Engineer: This site is rich in methionine, with charged side chains scattered among the oily ones, so a binder has to suit both flexible hydrocarbon and polar groups. The target is nucleoid-associated protein H4K34_03115 from Croceimicrobium.

Its sequence is: MFGNIKDMMGKLQEAQAQAKDMKDRLEQIEIKESFQGIEIVINGNRKLRDLKIDPALAQDAEELEDKLLLALNKALEKAEALHDAEMKKMASGMMPGLDMFN

The starting minibinder is: SPYAEIEDLIVLAIMNPDYSDYIFKLLEEIIDELDDEERRELFRQAKEVLKDLHKQGLISDEEFEEVEQALEDGDVEGFIEFAKLVVKVFQ

This is the structural model for those sequences.
């Protein structure tokens, strides 16, 4: 394992590069969540990219707040699932017998 | 091979910071199951990697001294300190 230090350092540098590549890929994958007059766009790194609220919802701040929280949590859950699925694929390719992400 | 498994887990921790705490716990479990000869060889190899990181300027003198002492102590916690430093460097 560490007895070939040149190979180990190379693997660590490749891991760093692959992590950057995964982050860059997830940055570009967007999910649109629509819920009761609220539209949210979120990417695979859980960054919100757009938010649109139907003006009709502005007449009841408590209703707007409740619906917005639900929509945001739904969007976050989808973004987390996308990130986890990508990580699970990568982990399975590296350690086929290890199911650490169930 | 327990050495290959340890290497792969460190690589995975670099690639997925959100899971690093879980991965370090798995490392502890694997290291606890090593016999004395395997454990001494693992720590010897970790010291070699640490020296190379230091020679390349990837870690500070303070980081090198702290982790070298932790590895010299020979316990599982010392190896985890080493693994955390490696992950920090390549993250």
């Amino acid at each position: 394992m560490f007895g070939n230090i040149k190979d180990m350092m190379g693997k660590l540098q490749e891991a760093q590069a692959q992590a950057k590549d995964m982050k860059d890929r997830l940055e570009q994958i967007e999910i649109k969540e629509s819920f009761q007059g609220i539209e949210i766009v979120i990417n695979g790194n859980r960054k919100l990219r757009d938010l649109k609220i139907d003006p009709a919802l502005a007449q009841d701040a408590e209703e707007l707040e409740d619906k917005l929280l639900l929509a945001l949590n739904k969007a976050l859950e989808k973004a987390e699932a996308l990130h986890d699925a990508e990580m699970k694929k990568m982990a399975s390719g590296m350690m086929p017998g290890l199911d650490m992400f169930n | 091979s327990p050495y290959a498994e340890i290497e792969d887990l460190i690589v995975l921790a670099i690639m997925n910071p959100d899971y690093s705490d879980y991965i370090f716990k798995l490392l502890e479990e694997i290291i606890d199951e090593l016999d004395d000869e395997e454990r001494r060889e693992l720590f010897r190899q970790a010291k070699e990697v640490l020296k190379d990181l230091h020679k390349q300027g990837l870690i500070s003198d303070e980081e090198f001294e702290e982790v070298e002492q932790a590895l010299e102590d020979g316990d599982v916690e010392g190896f985890i300190e080493f693994a955390k430093l490696v992950v920090k460097v390549f993250q």

Analyst: The structures are computed, so every effect on binding is a prediction, not a measurement.

Engineer: The first round changes the binder's Ile14 to Tyr, in helix 1. What happens?

Analyst: Predicted affinity falls. Ile14 rests against target Ala15, whereas the tyrosine variant has no reliable placement. A large aromatic ring may not fit so close to the target helix.

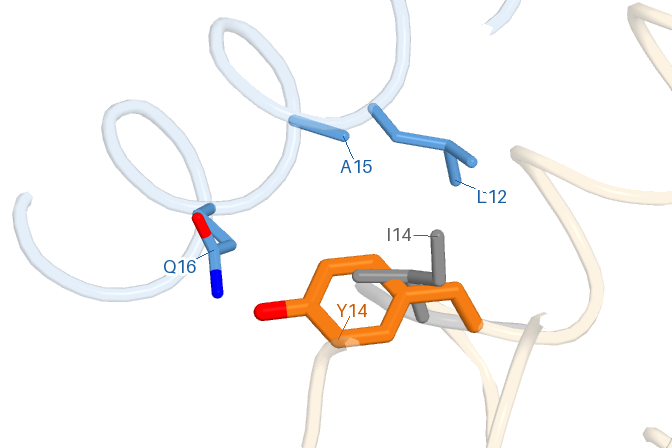
Ile14 to Tyr, with the old side chain gray, the new one orange, and target Leu12, Ala15 and Gln16 blue. These views use one predicted model apiece and draw its polar contacts as dashes; the text goes by what most predictions agree on, which may be fewer bonds.

Engineer: What about Leu9 to Tyr in helix 1, with Phe90 to Asn in helix 5?

Analyst: The pair is predicted to bind worse, and its position is uncertain. Leu9 originally touches target Met95, while Phe90 covers target Met9, Leu12, Gln13 and Gln16. Losing that broad ring could be costly, but either swap may be responsible.

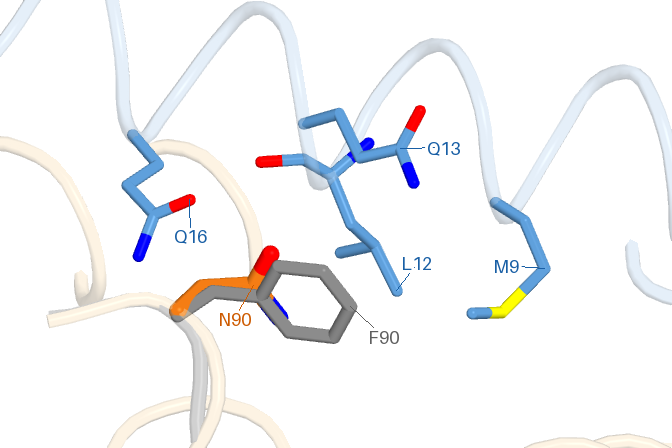
Phe90 to Asn, overlaid on the earlier pose, with target Met9, Leu12, Gln13 and Gln16.

Engineer: And Asp8 to Asn in helix 1, with Phe82 to Tyr in helix 5?

Analyst: Predicted affinity stays about level, so neither is kept. Asn8 retains the contact with target Met95, and also touches target Met94 and hydrogen-bonds to its backbone. Neither ring at position 82 steadily engages the target here.

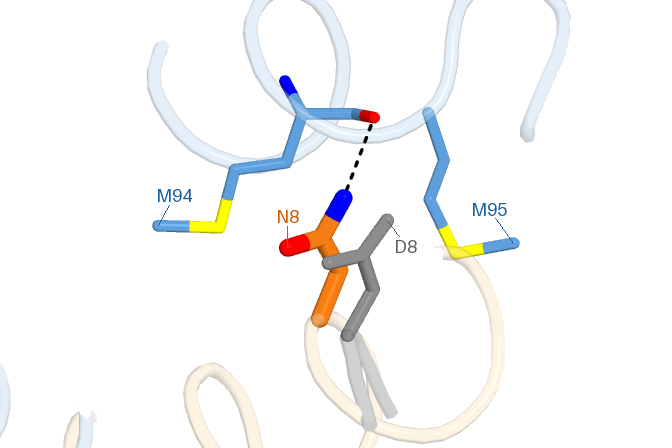
Asp8 to Asn beside target Met94 and Met95.

Engineer: How does Ile10 to Tyr, in helix 1, fare?

Analyst: The modelled interaction gets weaker. Ile10 only grazes target Leu12, yet the variant cannot be placed with confidence. The ring might crowd the interface or disturb the binder's own packing.

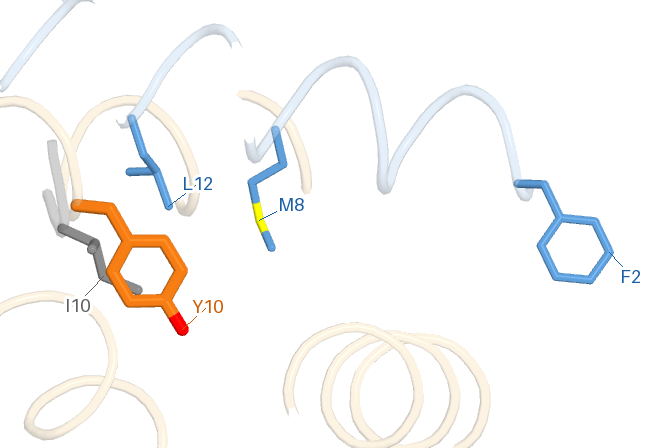
Ile10 to Tyr with target Phe2, Met8 and Leu12.

Engineer: What does Val89 to Asn do in helix 5?

Analyst: It is predicted to bind about as well, and is not kept. Both side chains merely brush target Gln16. Neighbouring Phe90 loses its contact with target Met9 and its backbone hydrogen bond to target Gln16, apparently at little cost.

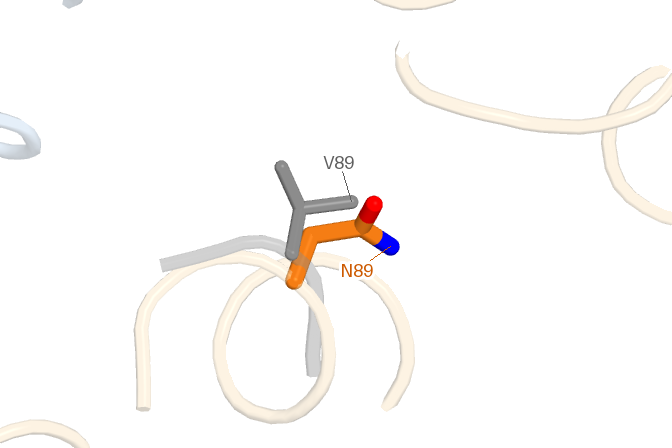
Val89 to Asn, with no target residue near enough to draw.

Engineer: Suppose we change Ile14 to Glu and, in helix 3, Leu42 to Met?

Analyst: Predicted affinity falls, with no dependable bound arrangement. Leu42 has no steady target contact to lose, while Glu14 would put a charge against the methyl group of target Ala15. Burying that charge is a plausible cause, though this round cannot separate the swaps.

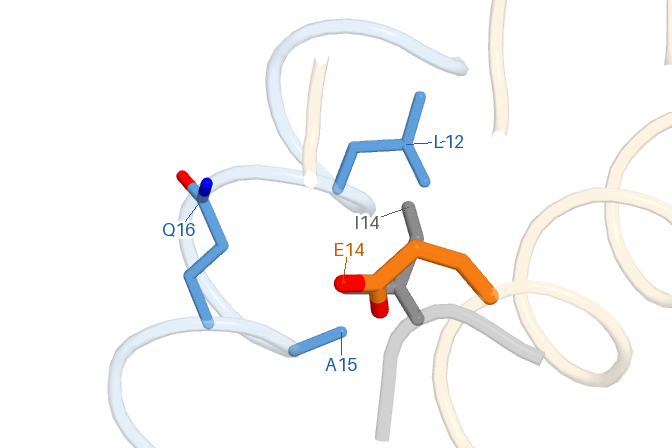
Ile14 to Glu near target Leu12, Ala15 and Gln16.

Engineer: What about Phe90 to Trp on its own?

Analyst: That design is predicted to bind worse. Phenylalanine lies across target Met9, Leu12, Gln13 and Gln16, but the tryptophan complex is uncertain. Being aromatic seems insufficient, and the ring's size and shape probably matter.

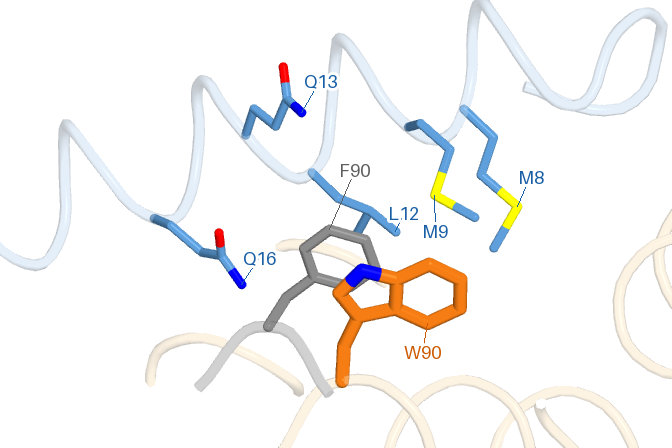
Phe90 to Trp with target Met8, Met9, Leu12, Gln13 and Gln16.

Engineer: And Met15 to Glu in helix 1, with Gln45 to Glu in helix 3?

Analyst: The modelled interaction gets weaker, and the new contacts cannot be trusted. Met15 sits among target Ala15, Gln18, Met90 and Met94, and Gln45 leans on target Phe2. Both swaps bring charge to largely nonpolar surroundings, so either could pay a price for shedding water.

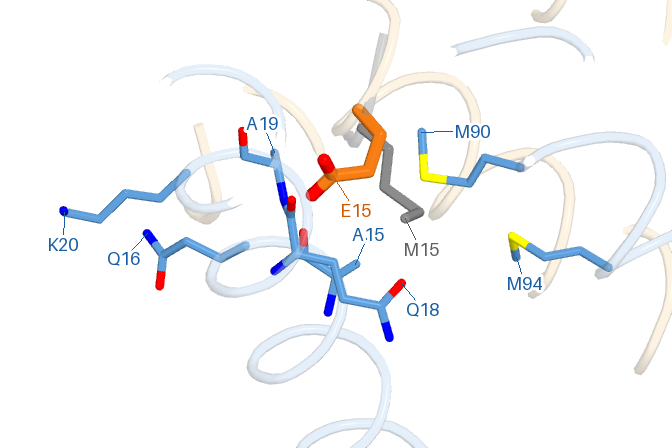
Met15 to Glu, overlaid on the earlier pose, with target residues including Ala15, Gln18, Met90 and Met94.

Engineer: What comes of Asp8 to Ser, with Tyr19 to Asn in helix 2?

Analyst: Predicted affinity hardly moves, and neither is kept. Ser8 still touches target Met95. Asn19 gives up tyrosine's hydrogen bond to target Asp84 and its packing against target Met87 and Phe101. Those contacts look dispensable, unless the serine compensates.

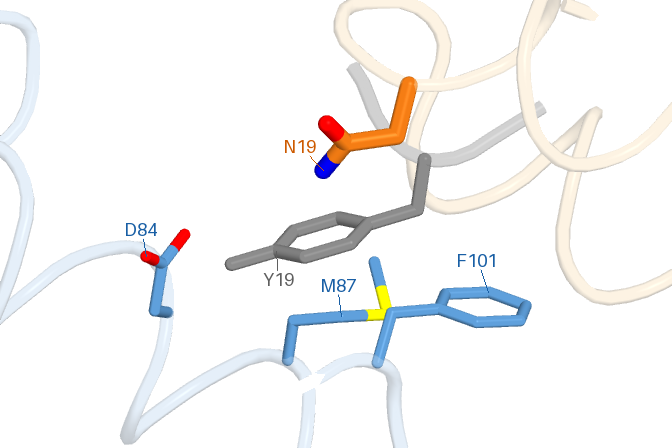
Tyr19 to Asn with target Asp84, Met87 and Phe101.

Engineer: How about Asp52 to Ile, in helix 3?

Analyst: The modelled interaction is much the same, so the starting sequence remains the best design so far. Isoleucine keeps the contact with target Ile5 and adds target Met9. The contacts do not explain why this oilier match brings no gain.

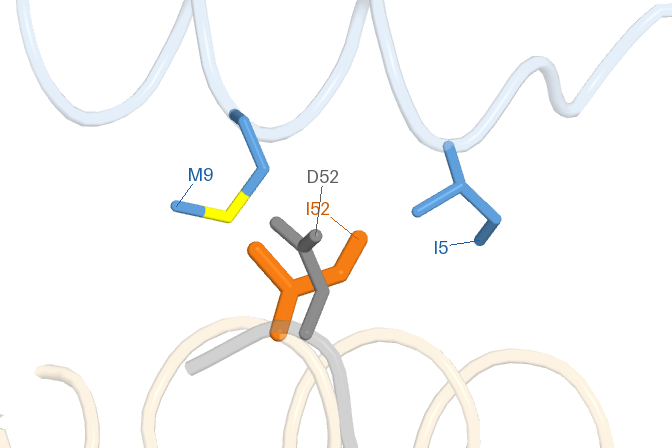
Asp52 to Ile beside target Ile5 and Met9.

Engineer: And Phe90 to Pro?

Analyst: This variant is predicted to bind worse, and where it sits is unclear. Phe90 spans target Met9, Leu12, Gln13 and Gln16, with a backbone hydrogen bond to the last. Proline offers less surface and lacks a backbone NH, so it may both uncover that patch and distort the end of helix 5.

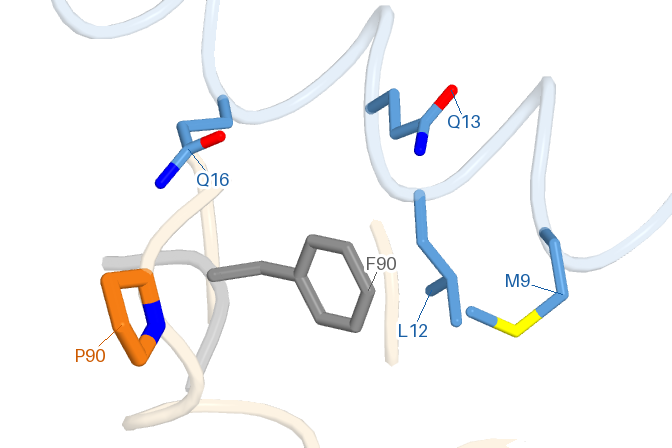
Phe90 to Pro, overlaid on the earlier pose, with target Met9, Leu12, Gln13 and Gln16.

Engineer: Take Asn16 to Leu, in the loop after helix 1, with Asp18 to Glu in helix 2. What happens?

Analyst: Predicted affinity rises, and both swaps enter the best design so far. Asn16 touches only target Met87, whereas leucine also reaches target Met22 and Phe101. Glu18 preserves the salt bridge to target Arg46, and its longer side chain meets target Met87. Fuller cover of this oily patch may explain the gain, but neither swap can take sole credit.

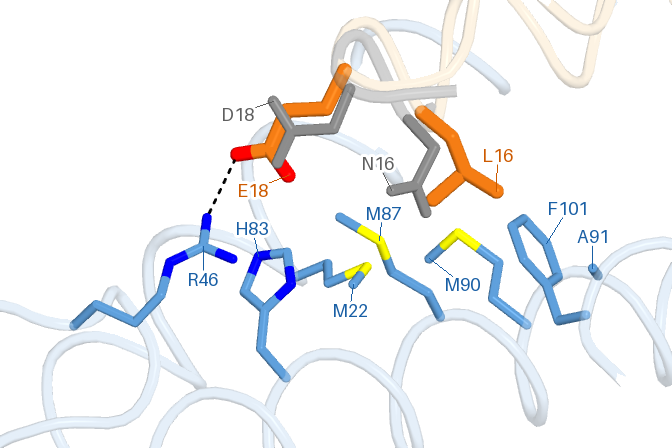
Asn16 to Leu and Asp18 to Glu with target residues including Met22, Arg46, Met87 and Phe101.

Engineer: From that design, what does Glu18 to Gln do?

Analyst: It is predicted to bind about equally well, so Glu18 stays. Glutamine loses the salt bridge to target Arg46, keeps target Met87 and adds target His83, while binder Leu16 gains target Met90. The bridge may contribute little, or the new packing may offset its loss.

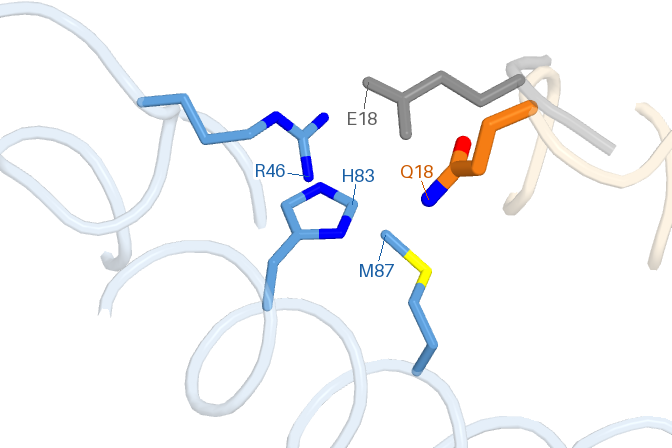
Glu18 to Gln with target Arg46, His83 and Met87.

Engineer: And Glu7 to Asn, in helix 1?

Analyst: Predicted affinity falls sharply. Glu7 forms a salt bridge with target Lys11 and lies against target Met1 and Met8, while the variant finds no convincing fit. Shorter and neutral, asparagine probably lacks both the reach and the charge.

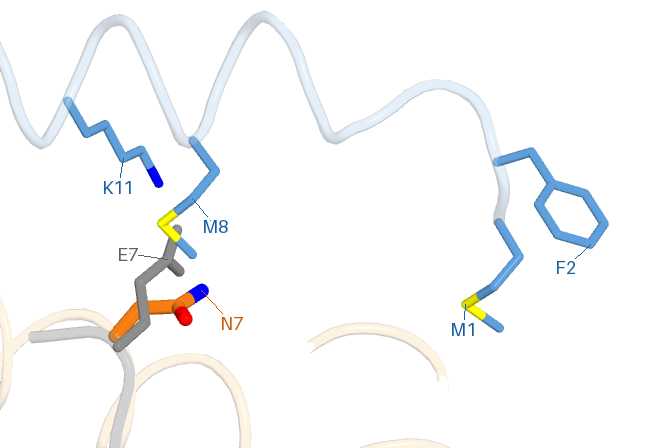
Glu7 to Asn with target Met1, Phe2, Met8 and Lys11.

Engineer: What about the binder's Leu12 to Gln, also in helix 1?

Analyst: There is little change in predicted affinity, and leucine stays. It contacts target Ala91, Met94 and Met100, whereas glutamine only skims target Met95, and binder Val11 loses target Met94 too. The contacts leave this tolerance unexplained.

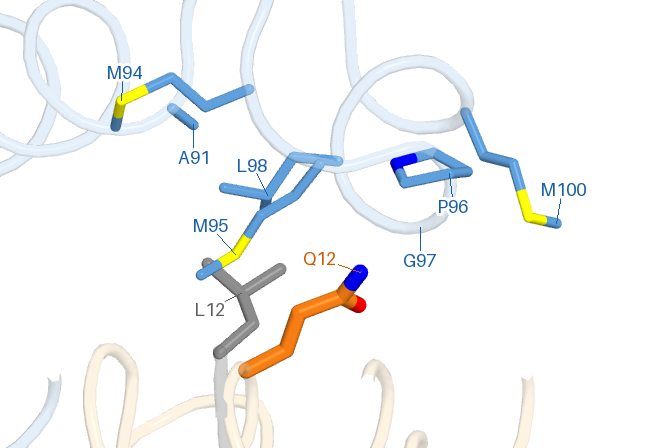
Leu12 to Gln with target residues including Ala91, Met94, Met95 and Met100.

Engineer: How does Met15 to Leu fare?

Analyst: The modelled interaction holds about steady, and Met15 is retained. Leucine keeps target Ala15, Gln18 and Met90 but misses target Met94. Another hydrophobic side chain of similar size seems able to do the job.

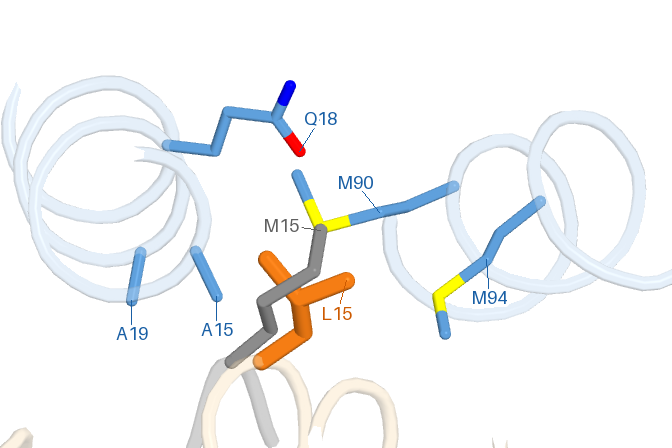
Met15 to Leu with target Ala15, Gln18, Ala19, Met90 and Met94.

Engineer: What follows from Asp8 to Tyr with Val11 to His, both in helix 1?

Analyst: The design is predicted to bind far worse, and its placement is unreliable. Asp8 touches target Met95 and Val11 touches target Met94. Rings could crowd this helix face, where the smaller Asn8 and Ser8 appear tolerated, but neither swap is tested alone.

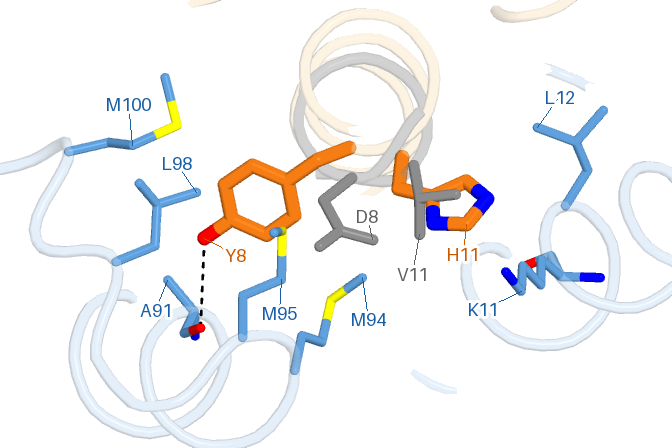
Val11 to His and Asp8 to Tyr with target residues including Lys11, Leu12, Met94 and Met95.

Engineer: And Ile14 to Val?

Analyst: Predicted affinity rises greatly, making this the best design so far. Isoleucine touches target Leu12, Ala15 and Gln16, and valine keeps the latter two in this comparison. Binder Val11 gains target Lys11, and target Phe2 gains binder Leu42 while losing binder Phe82. One carbon less may let the helices settle together, which also fits the setbacks with bulky tyrosine and with the pair containing Glu14.

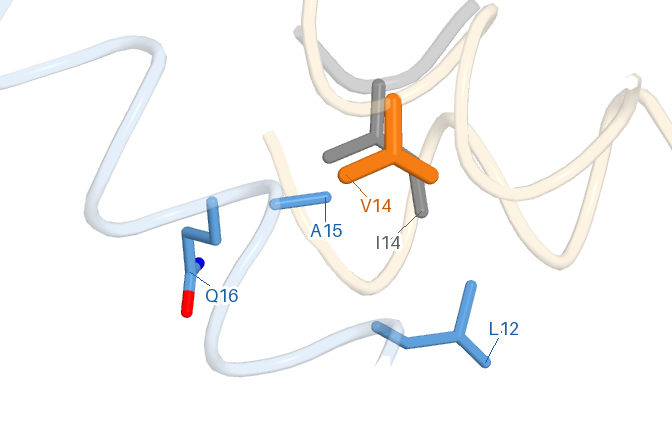
Ile14 to Val beside target Leu12, Ala15 and Gln16.

Engineer: What does Tyr22 to Lys do, in helix 2?

Analyst: The modelled interaction gets stronger, and the swap is kept. Tyrosine rests on target Met100, whereas lysine lies against target Phe101, and binder Tyr19 also lets go of target Met100. A flexible side chain may suit the target's tail better, though the contacts do not settle why.

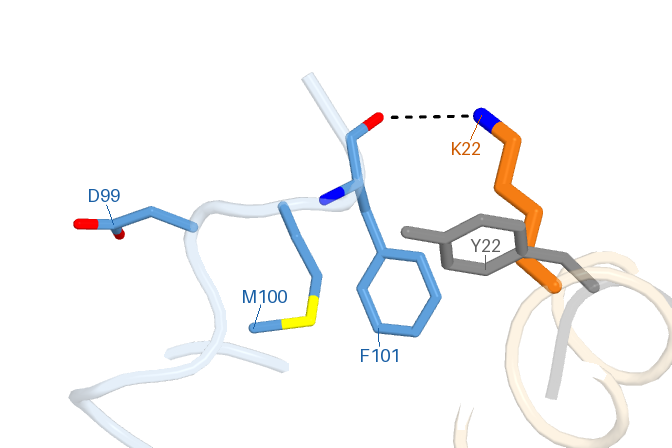
Tyr22 to Lys with target Asp99, Met100 and Phe101.

Engineer: Which design is best overall?

Analyst: The one carrying Ile14 to Val, Asn16 to Leu, Asp18 to Glu and Tyr22 to Lys. It is predicted to bind far better than the start, with a confidently modelled interface.

Its sequence is: SPYAEIEDLIVLAVMLPEYSDKIFKLLEEIIDELDDEERRELFRQAKEVLKDLHKQGLISDEEFEEVEQALEDGDVEGFIEFAKLVVKVFQ

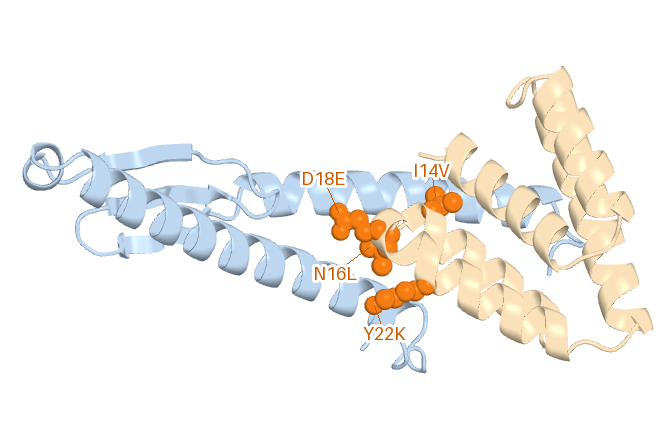
The final complex, with the target pale blue, the binder pale orange and the changed side chains as orange spheres.

Engineer: So what does this target want from a binder?

Analyst: The predictions favor a compact, mostly nonpolar face on helix 1. That means valine at 14 against target Ala15, methionine or leucine at 15, and Ile10 and Val11 left in place, with Glu7 pairing with target Lys11. On helix 5, they favor phenylalanine at 90. Leu16 and Glu18 together suit the patch around target Met87, and Lys22 suits target Phe101.

They disfavor tyrosine at 10 or 14, asparagine at 7, and tryptophan or proline at 90. Paired swaps also caution, less directly, against negative charge at 14, 15 or 45 and rings at 8, 9 or 11. Binder positions 12, 18, 19, 52 and 89 look more forgiving. Overall, predicted affinity seems to depend more on a close fit at a few positions than on adding contacts wherever possible.